# Mutating an antibody against thymidylate kinase

The target is Caenorhabditis elegans thymidylate kinase (dtmk-1): MATDQKRGLLIVFEGLDRSGKSTQAKRLVESINKKSTESGDASSSPSAVLQAFPDRSSSIGKLIDQYLRKEIDMDEHALHLLFSADRFSKNQMIRDNIAKGIDVICDRYCYSGVAYSLAKGLPEQWVRSSDVGLPKPDAVLFFDVSPEVAAQRGGFGEERLETATIQQKVAAVMPTLRDDAYWKTVNADGDLDSVEKNVFRIYENLDREKPFESLEKI

The starting antibody Fv, numbered sequentially along each chain: VH: QITLKESGPTLVKPTQTLTLTCTVSGFSLSSYGVHWIRQPPGKALEWLGVIYSGGSTDYNAAFMSRLTITKDNSKNQVVLTMNNMDPVDTATYYCARKGYYGWGAYFDYWGQGTLVTVSS VL: DIQMTQSPSSLSASVGDRVTITCKASQDIYDYVAWYQQKPGKAPKLLIYDASNLETGVPDRFSGSGYGTDFTFTISSLQPEDIATYFCQQYDNYPLTFGQGTKLEIK

In silico complex, binder last:
């Protein structure tokens, strides 16, 4: 029997480094939870949770973190599979939150994994196959930022995948992963507050009339 | 340069099936969906439906019982099929592409349109 | 379905005049409104999206404003080449719907 319960939404933020994506993901979660509290919902649960990938606090994510901070090297195929394993390690947590009506906002997802591995020259079919079976996002917000604006935002170049060369290759790959049934492109060249308004407008307009059984898989 | 072009019959008899083809250039159907919109003579535009880059579809409920949109990415073609045509379906039919930014479907590129007349 | 009610249905103005066309949505659509110009026998041309954003290559005499249900399209100084029918379109929800158009003529 189809149920009247509305499930939470799986919303994925993707984009290049220094696109403001991570800041916007945090702001969206905070805004959702703040508005839930203000509307008088007495639930002890949050209305939205943030999940970053890689999850640098997990066992898999700690190993990925060491690679990103240049503390270790590893084979590119092994690295790709570790990123995918990190996502699958959160598969049940994502599904459980969605079932409870809690939105899950992911800061990166399989589209980052695919784009970076393709930018490194790994075989496309192999790269795309490892994430098959993850929950399909209800929306992907892709943050499109010009290189000039991205360069003005601090913290550039400290980690292994933050070079201009890799970012340029990733920028060329990301459009090929798009499915405009559920991908929305965000113009990220504006200031953080103007981009935040646009992100929240997109969130508010997502279809909330989804029964639990409608969550699809990649 | 980005182009879309509609082709197909210009005259259809009542009850027949209309098949229109939208041929695109300058962008990939694997990256962009294509919408169909029609304009009856002297009347407002009517949105018919969309096929997304991933191959899923959404249709206007008013037409969905007789409307199918399909595509072939390798041929750069999107096909509109509309069954059981009636004289009220006389219109110019357009295919169009959604703009890159933002939430919803506003259309930055349109085909030139093809007039389809439904009469005995 | 969201109804887009456009007014006036036709309009005569002189070169140099300020022209204003309005659209009213039957429900809150935020700023998810586009404006199109359509010349006889031609496809619509996008002028404005998200109520106020000017499409690349569109002259800045065209502008739009509004939020919620009431939207305005303005030509600040009418030019002879602006003779056309103008449409609004909402894209807040399916089905996508269009205003019936305003036919603009030079008197």
């Amino acid at each position: 029997m189809a149920t009247d319960q509305k499930r939470g939404l799986l919303i994925v933020f993707e984009g290049l480094d220094r696109s403001g994506k991570s800041t916007q993901a945090k702001r969206l979660v905070e805004s959702i939870n703040k508005k839930s509290t203000e509307s008088g919902d007495a639930s002890s649960s949050p209305s939205a949770v943030l999940q970053a990938f890689p999850d640098r606090s997990s066992s898999i994510g700690k190993l990925i973190d060491q690679y990103l901070r240049k503390e270790i090297d590893m084979d590119e195929h092994a690295l790709h599979l570790l990123f995918s394993a990190d996502r699958f390690s959160k598969n049940q947590m994502i599904r459980d939150n969605i079932a409870k009506g809690i939105d899950v906002i992911c800061d990166r997802y399989c589209y980052s994994g695919v784009a970076y591995s393709l930018a490194k020259g790994l075989p496309e079919q192999w790269v795309r196959s490892s994430d098959v079976g993850l929950p399909k996002p209800d929306a992907v917000l892709f943050f499109d930022v010009s290189p000039e604006v991205a360069a003005q935002r601090g913290g550039f170049g400290e980690e292994r995948l933050e070079t201009a060369t890799i970012q340029q290759k990733v920028a060329a790959v990301m459009p090929t992963l798009r499915d405009d049934a559920y991908w929305k492109t965000v113009n990220a060249d504006g200031d953080l507050d103007s981009v935040e308004k646009n992100v929240f407008r997109i969130y508010e307009n997502l279809d909330r009339e989804k029964p639990f059984e409608s969550l699809e898989k990649i | 340069q980005i182009t879309l072009k509609e082709s197909g019959p210009t005259l259809v008899k009542p009850t027949q099936t209309l098949t229109l083809t939208c041929t695109v250039s300058g962008f990939s159907l694997s990256s962009y969906g294509v919408h169909w919109i029609r304009q009856p003579p002297g009347k407002a535009l009517e949105w018919l439906g969309v096929i997304y880059s991933g191959g899923s579809t959404d249709y206007n409920a008013a037409f969905m019982s007789r409307l199918t949109i399909t595509k072939d990415n390798s041929k750069n073609q999107v096909v509109l099929t509309m069954n059981n045509m009636d004289p009220v379906d006389t219109a110019t039919y357009y295919c169009a592409r959604k703009g890159y930014y933002g939430w919803g479907a506003y259309f930055d590129y349109w085909g030139q349109g093809t007039l389809v007349t439904v009469s005995s | 379905d969201i109804q887009m009610t456009q007014s006036p249905s036709s309009l005569s103005a002189s070169v140099g005049d300020r022209v204003t066309i309005t659209c009213k949505a039957s429900q809150d659509i935020y700023d998810y409104v586009a404006w199109y110009q359509q010349k006889p026998g031609k496809a619509p041309k996008l002028l404005i999206y998200d109520a106020s954003n000017l499409e690349t290559g569109v002259p800045d005499r065209f502008s739009g404003s509004g939020y919620g249900t009431d939207f305005t399209f303005t030509i600040s100084s009418l030019q002879p080449e602006d003779i056309a029918t103008y449409f609004c379109q909402q894209y807040d929800n399916y089905p996508l719907t269009f205003g019936q158009g305003t036919k603009l003529e030079i008197k």

All structures and binding outcomes here are computed rather than measured.

## VH Gly99 to Asp and Ala105 to Ser

Problem: Neither CDR-H3 residue steadily touches the target. What do polar replacements do?

Solution: Computed binding is essentially unchanged, and the starting design remains the template. Neither new side chain finds a target partner.

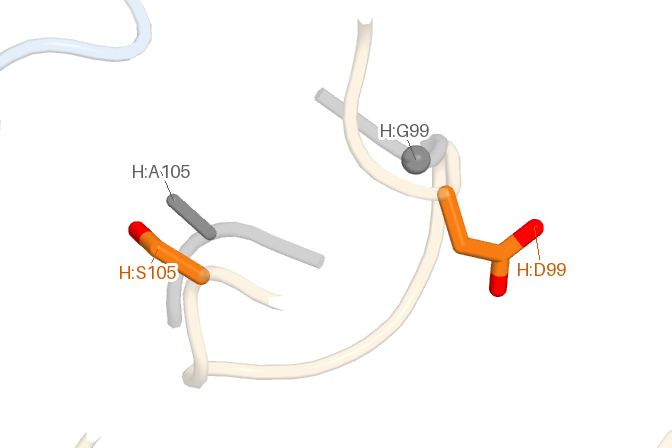
VH Gly99 to Asp and Ala105 to Ser, with old side chains gray, new ones orange and no target residues (otherwise blue) close enough to draw. Only one of the repeated predictions is pictured each time, with dashes for its possible hydrogen bonds; the text follows the consensus of the predictions, so the two can differ.

## VH Gly102 to Leu and Ala105 to Ser

Problem: VH Gly102 in CDR-H3 hydrogen-bonds to target Thr185, backbone to backbone. How does leucine fare there, alongside VH Ser105?

Solution: Computed binding goes down sharply, and no reliable pose emerges. Since the previous variant tolerates the serine, leucine is the likelier cause, perhaps crowding the paired backbones.

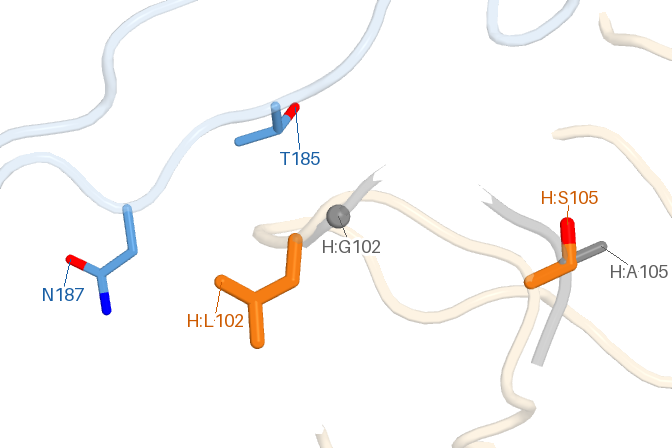
VH Gly102 to Leu and Ala105 to Ser, with target Thr185 and Asn187.

## VH Ala105 to Ser and VL Asp28 to Arg

Problem: Neither residue has a steady target contact. What happens when the serine accompanies a charge reversal in CDR-L1?

Solution: The pair is computed to be strongly unfavorable. The arginine is the likelier cause, but the pose is too uncertain to explain why.

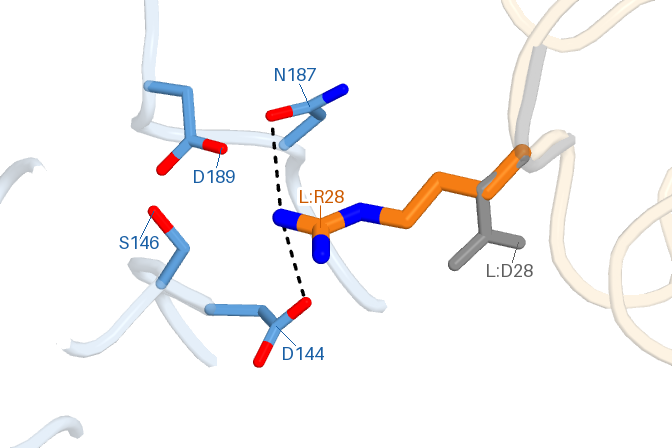
VL Asp28 to Arg, with the template superimposed, and target Asp144, Ser146, Asn187 and Asp189.

## VH Gly54 to Val

Problem: This CDR-H2 glycine hydrogen-bonds through its backbone to target Asp179. What does a branched side chain do?

Solution: Computed binding drops steeply, and the antibody cannot be confidently placed. The loop may need glycine's small size or backbone flexibility.

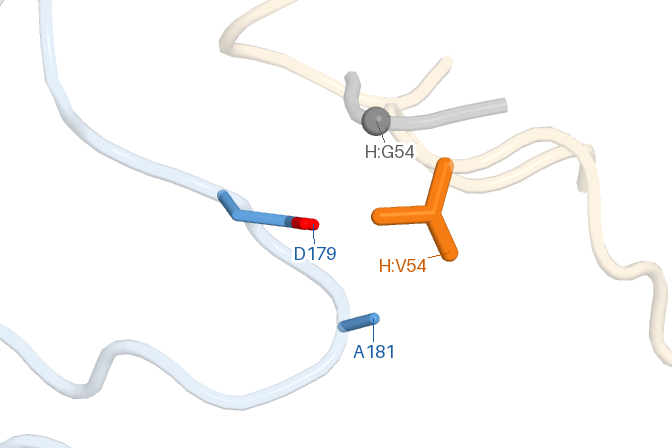
VH Gly54 to Val, with target Asp179 and Ala181.

## VH Ala105 to Asn

Problem: The alanine makes no lasting target contact. Does asparagine change anything?

Solution: Computed binding goes up, and this variant becomes the template. VH Asn105 has no steady contact either, but VH Lys98 now rests against target Asp180, while VH Tyr101 leaves target Val186. The benefit probably comes indirectly, through the shape of CDR-H3.

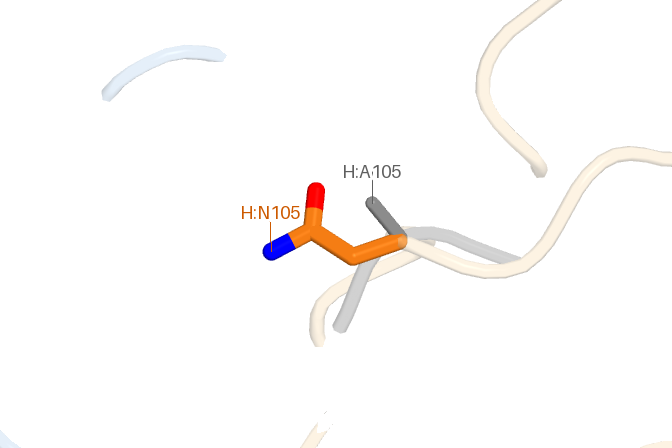
VH Ala105 to Asn, with no target residue close enough to draw.

## VH Asn105 to Ser and VL Asp50 to Tyr

Problem: Neither residue consistently meets the target. What follows from serine in CDR-H3 and tyrosine in CDR-L2?

Solution: The combination is computed to be very unfavorable. Neither newcomer engages the target, and three contacts vanish: VH Ser53 with target Arg178, VH Lys98 with target Asp180, and VH Tyr100's backbone bond to target Thr185. Either mutation could be responsible.

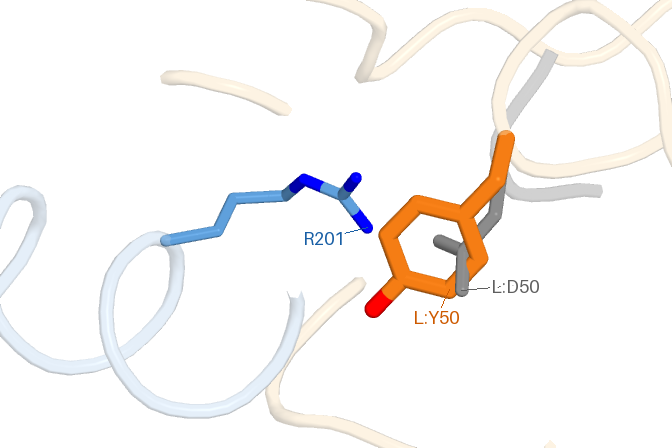
VL Asp50 to Tyr, with target Arg201.

## VL Asp31 to Glu

Problem: This CDR-L1 aspartate lies against target Arg201 and forms a salt bridge with it. What does a longer acid do?

Solution: Computed binding goes far down, leaving no dependable pose. The charge is the same, so aspartate's shorter reach probably matters.

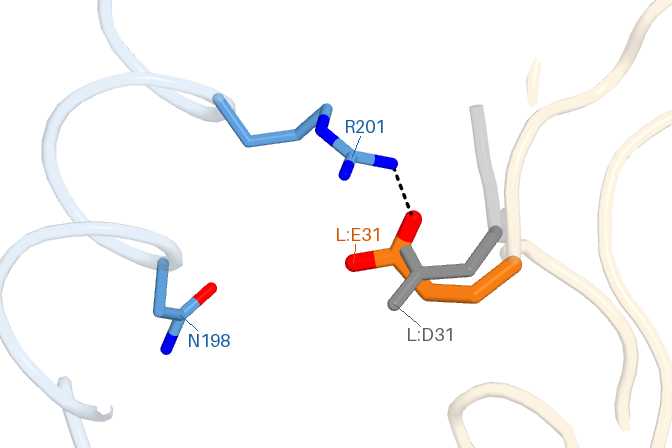
VL Asp31 to Glu, with target Asn198 and Arg201.

## VH Ser31 to Thr and His35 to Asn

Problem: In CDR-H1, VH Ser31 grazes target Arg178 and Asp180, while VH His35 has no steady contact. How do threonine and asparagine compare?

Solution: The pair is computed to be favorable and joins the template. VH Thr31 makes a backbone hydrogen bond to target Arg178. Target Arg201 gains a salt bridge with VL Asp50 and loses contact with VL Tyr67. Neither mutation can take sole credit.

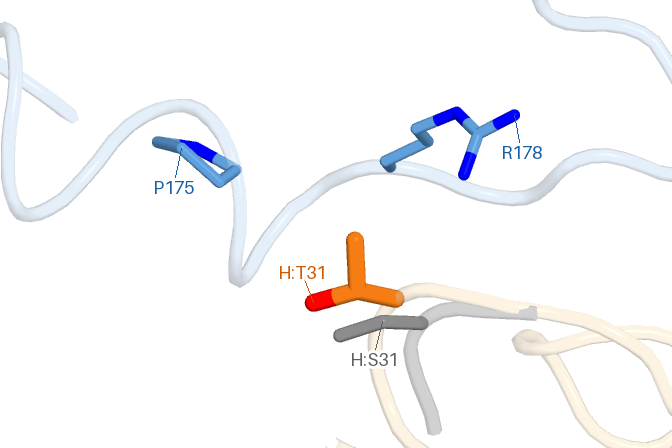
VH Ser31 to Thr, with target Pro175 and Arg178.

## VH Thr31 to Tyr, Asn35 to His and Asn105 to Ser

Problem: VH Thr31 bonds to target Arg178, while neither asparagine steadily contacts the target. What does replacing all three do?

Solution: Computed binding falls a long way. VH Tyr31 keeps the backbone bond and leans on target Pro175 and Thr176. However, VH Lys98 leaves target Asp180 and approaches target Arg178, plausibly trading attraction for repulsion.

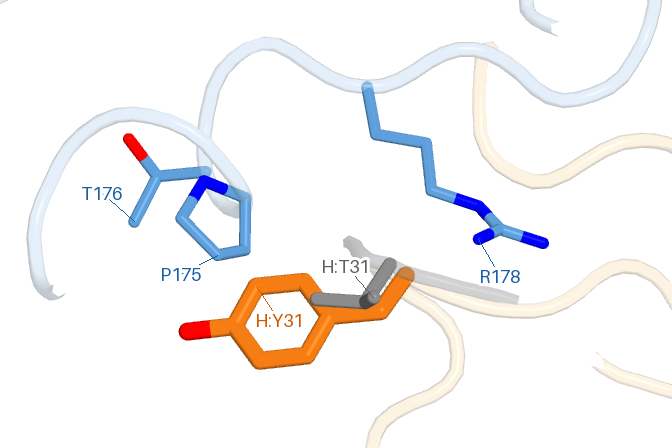
VH Thr31 to Tyr, with target Pro175, Thr176 and Arg178.

## VH Thr31 to Lys, VH Tyr32 to Glu and VL Tyr30 to Trp

Problem: VH Thr31 bonds to target Arg178, VH Tyr32 brushes target Arg178 and Asp180, and VL Tyr30 lacks a steady partner. How do two charges and a larger ring fare?

Solution: They are computed to be highly unfavorable. VH Lys31 keeps the backbone bond, and VL Trp30 reaches target Glu204. VH Glu32 forms a salt bridge with target Arg178 but sits near target Asp180, which loses its hydrogen bond from VH Lys98. Repulsion between the acids may outweigh the gains.

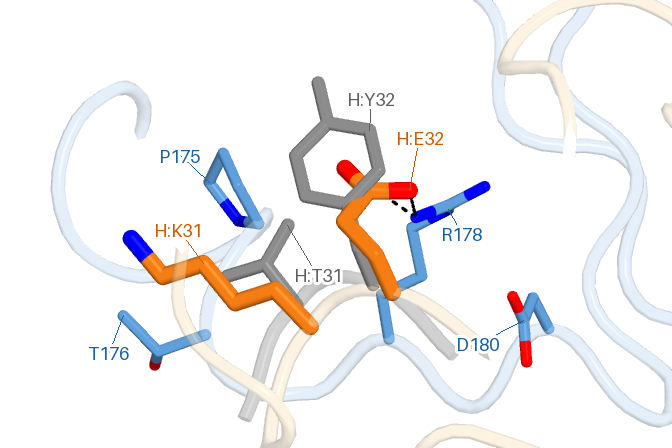
VH Thr31 to Lys and Tyr32 to Glu, with target Pro175, Thr176, Arg178 and Asp180.

## VH Ser30 to Leu, Thr31 to Gln and Tyr100 to Gln

Problem: VH Ser30 skims target Pro175, Thr176 and Arg178, and VH Thr31 bonds to that arginine. VH Tyr100 lies against target Asp144, Arg178 and Thr185, hydrogen-bonding to each. What do leucine and two glutamines do?

Solution: Computed binding goes down. VH Leu30 only brushes target Arg178, and VH Gln31 trades its bond for contact with target Pro175. VH Gln100 retains just the backbone bonds, so lost aromatic packing may contribute.

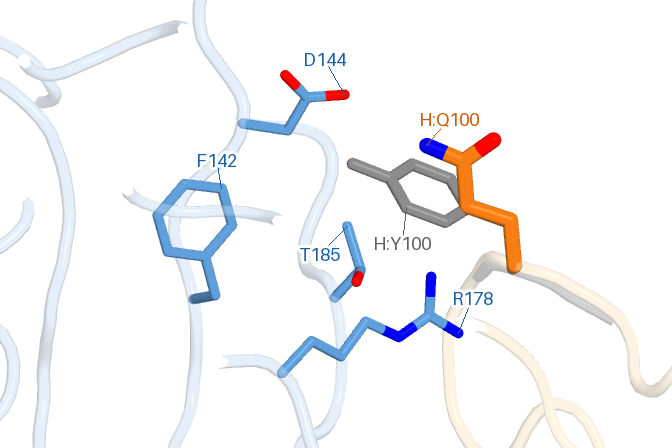
VH Tyr100 to Gln, with target Phe142, Asp144, Arg178 and Thr185.

## VH Thr31 to Asn, Asn35 to His and Asn105 to Ser

Problem: Of these three, only VH Thr31 holds the target, at Arg178. What happens with asparagine there, alongside the histidine and serine?

Solution: The result is a large drop in computed binding. The backbone bond survives, but VH Lys98 again shifts from target Asp180 toward Arg178. Both variants showing this shift share VH His35 and Ser105, suggesting one or both as the cause.

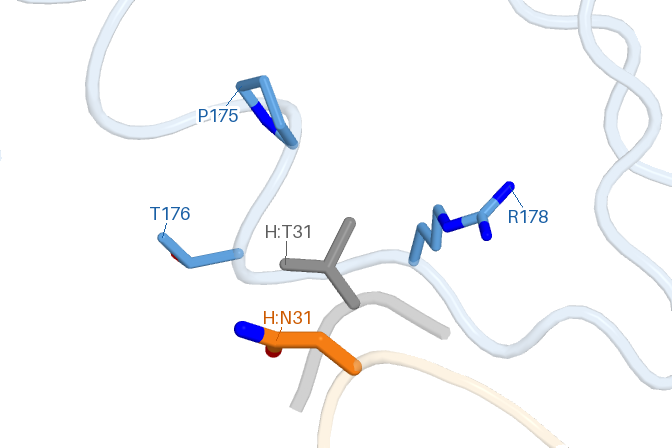
VH Thr31 to Asn, with target Pro175, Thr176 and Arg178.

## VH Thr31 to Ser, VH Asn105 to Asp, VL Asp50 to Glu and VL Tyr91 to His

Problem: VH Thr31 bonds to target Arg178 and VL Asp50 pairs with target Arg201, while the other two lack steady contacts. What do the four mutations do together?

Solution: Computed binding goes up slightly, making this the template. VH Ser31 keeps the bond and adds one to target Pro175's backbone, while VL Glu50 merely grazes target Arg201. VH Tyr101 takes over target Asp144 from VH Tyr100. The small gain cannot be assigned to one mutation.

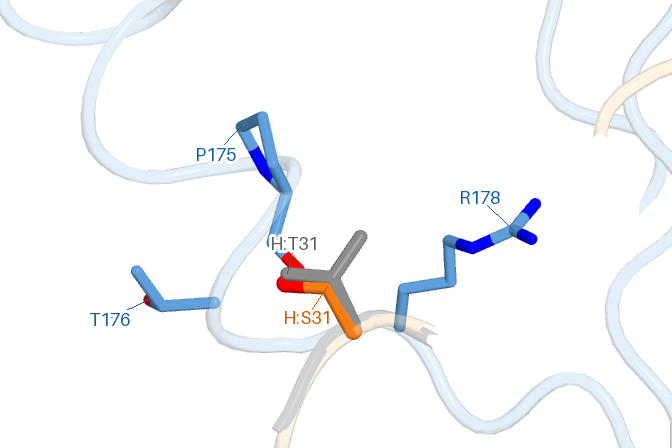
VH Thr31 to Ser, with target Pro175, Thr176 and Arg178.

## VL Asn93 to His

Problem: This CDR-L3 asparagine has no regular target partner. Does histidine make a difference?

Solution: Computed binding holds level, so the template stays. The histidine only skims target Asn205, probably too lightly to matter.

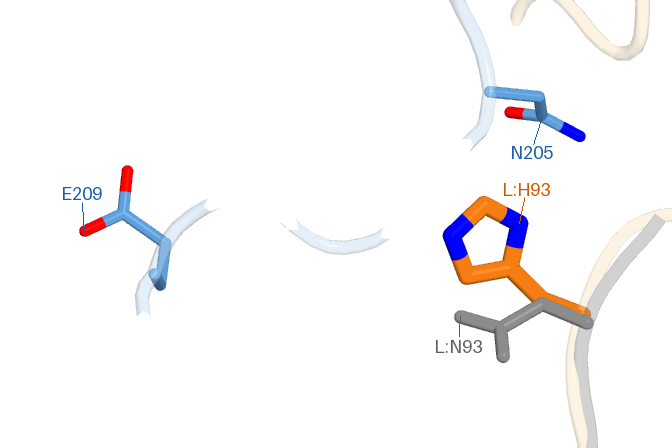
VL Asn93 to His, with target Asn205 and Glu209.

## VL Glu50 to Asp

Problem: The glutamate lightly touches target Arg201. What does shortening it do?

Solution: The mutation is computed to be neutral and is not kept. The aspartate makes no steady contact, suggesting that this template depends little on a salt bridge here.

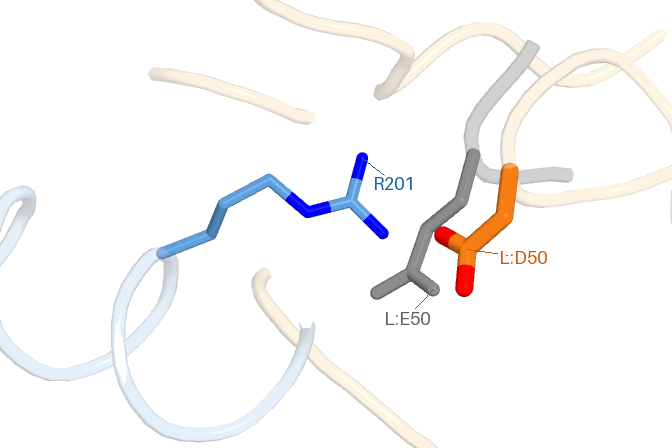
VL Glu50 to Asp, with target Arg201.

## The final design and what the target wants

The best design is: VH: QITLKESGPTLVKPTQTLTLTCTVSGFSLSSYGVNWIRQPPGKALEWLGVIYSGGSTDYNAAFMSRLTITKDNSKNQVVLTMNNMDPVDTATYYCARKGYYGWGDYFDYWGQGTLVTVSS VL: DIQMTQSPSSLSASVGDRVTITCKASQDIYDYVAWYQQKPGKAPKLLIYEASNLETGVPDRFSGSGYGTDFTFTISSLQPEDIATYFCQQHDNYPLTFGQGTKLEIK

It carries VH His35 to Asn, VH Ala105 to Asp, VL Asp50 to Glu and VL Tyr91 to His. Its computed binding is far above the start's, with a confidently predicted interface. None of these residues makes a substantial target contact, so they probably act indirectly.

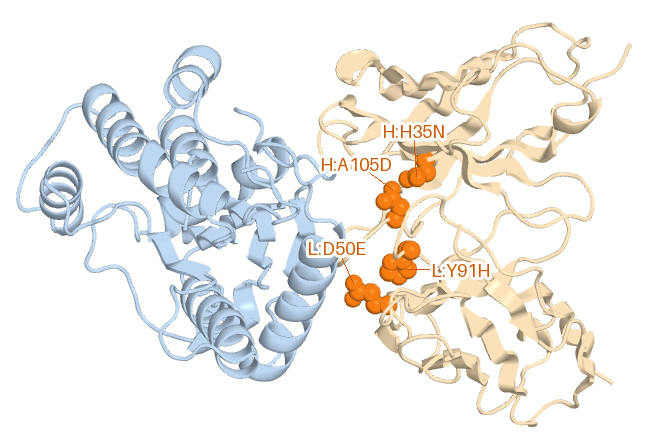
The final complex, with the target pale blue, the binder pale orange and side chains that differ from the start as orange spheres.

The predictions favor a CDR-H3 with glycine at VH 102, pairing with target Thr185, and aromatics around it. VH Tyr100 covers target Arg178 and Thr185, VH Tyr101 spans target Asp144 and Thr185 to Asn187, and VH Trp103 meets target Lys184, Ile202, Asn205 and Leu206.

At the target's Arg178 to Ala181 loop, they favor small hydrogen-bonding residues (VH Ser31, Gly33, Ser53 and Gly54), with VH Tyr52 and Lys98 against target Asp180. Asparagine at VH 35 and asparagine or aspartate at VH 105 appear to support this arrangement. On the target's helix, Arg201 prefers aspartate at VL 31, and Asn205 meets VL Tyr32 and VL Asp92.

The predictions argue against bulk at VH 54 or a longer acid at VL 31. Less certainly, they disfavor bulk at VH 102, an acid at VH 32, arginine at VL 28 and changes that draw VH Lys98 away from target Asp180.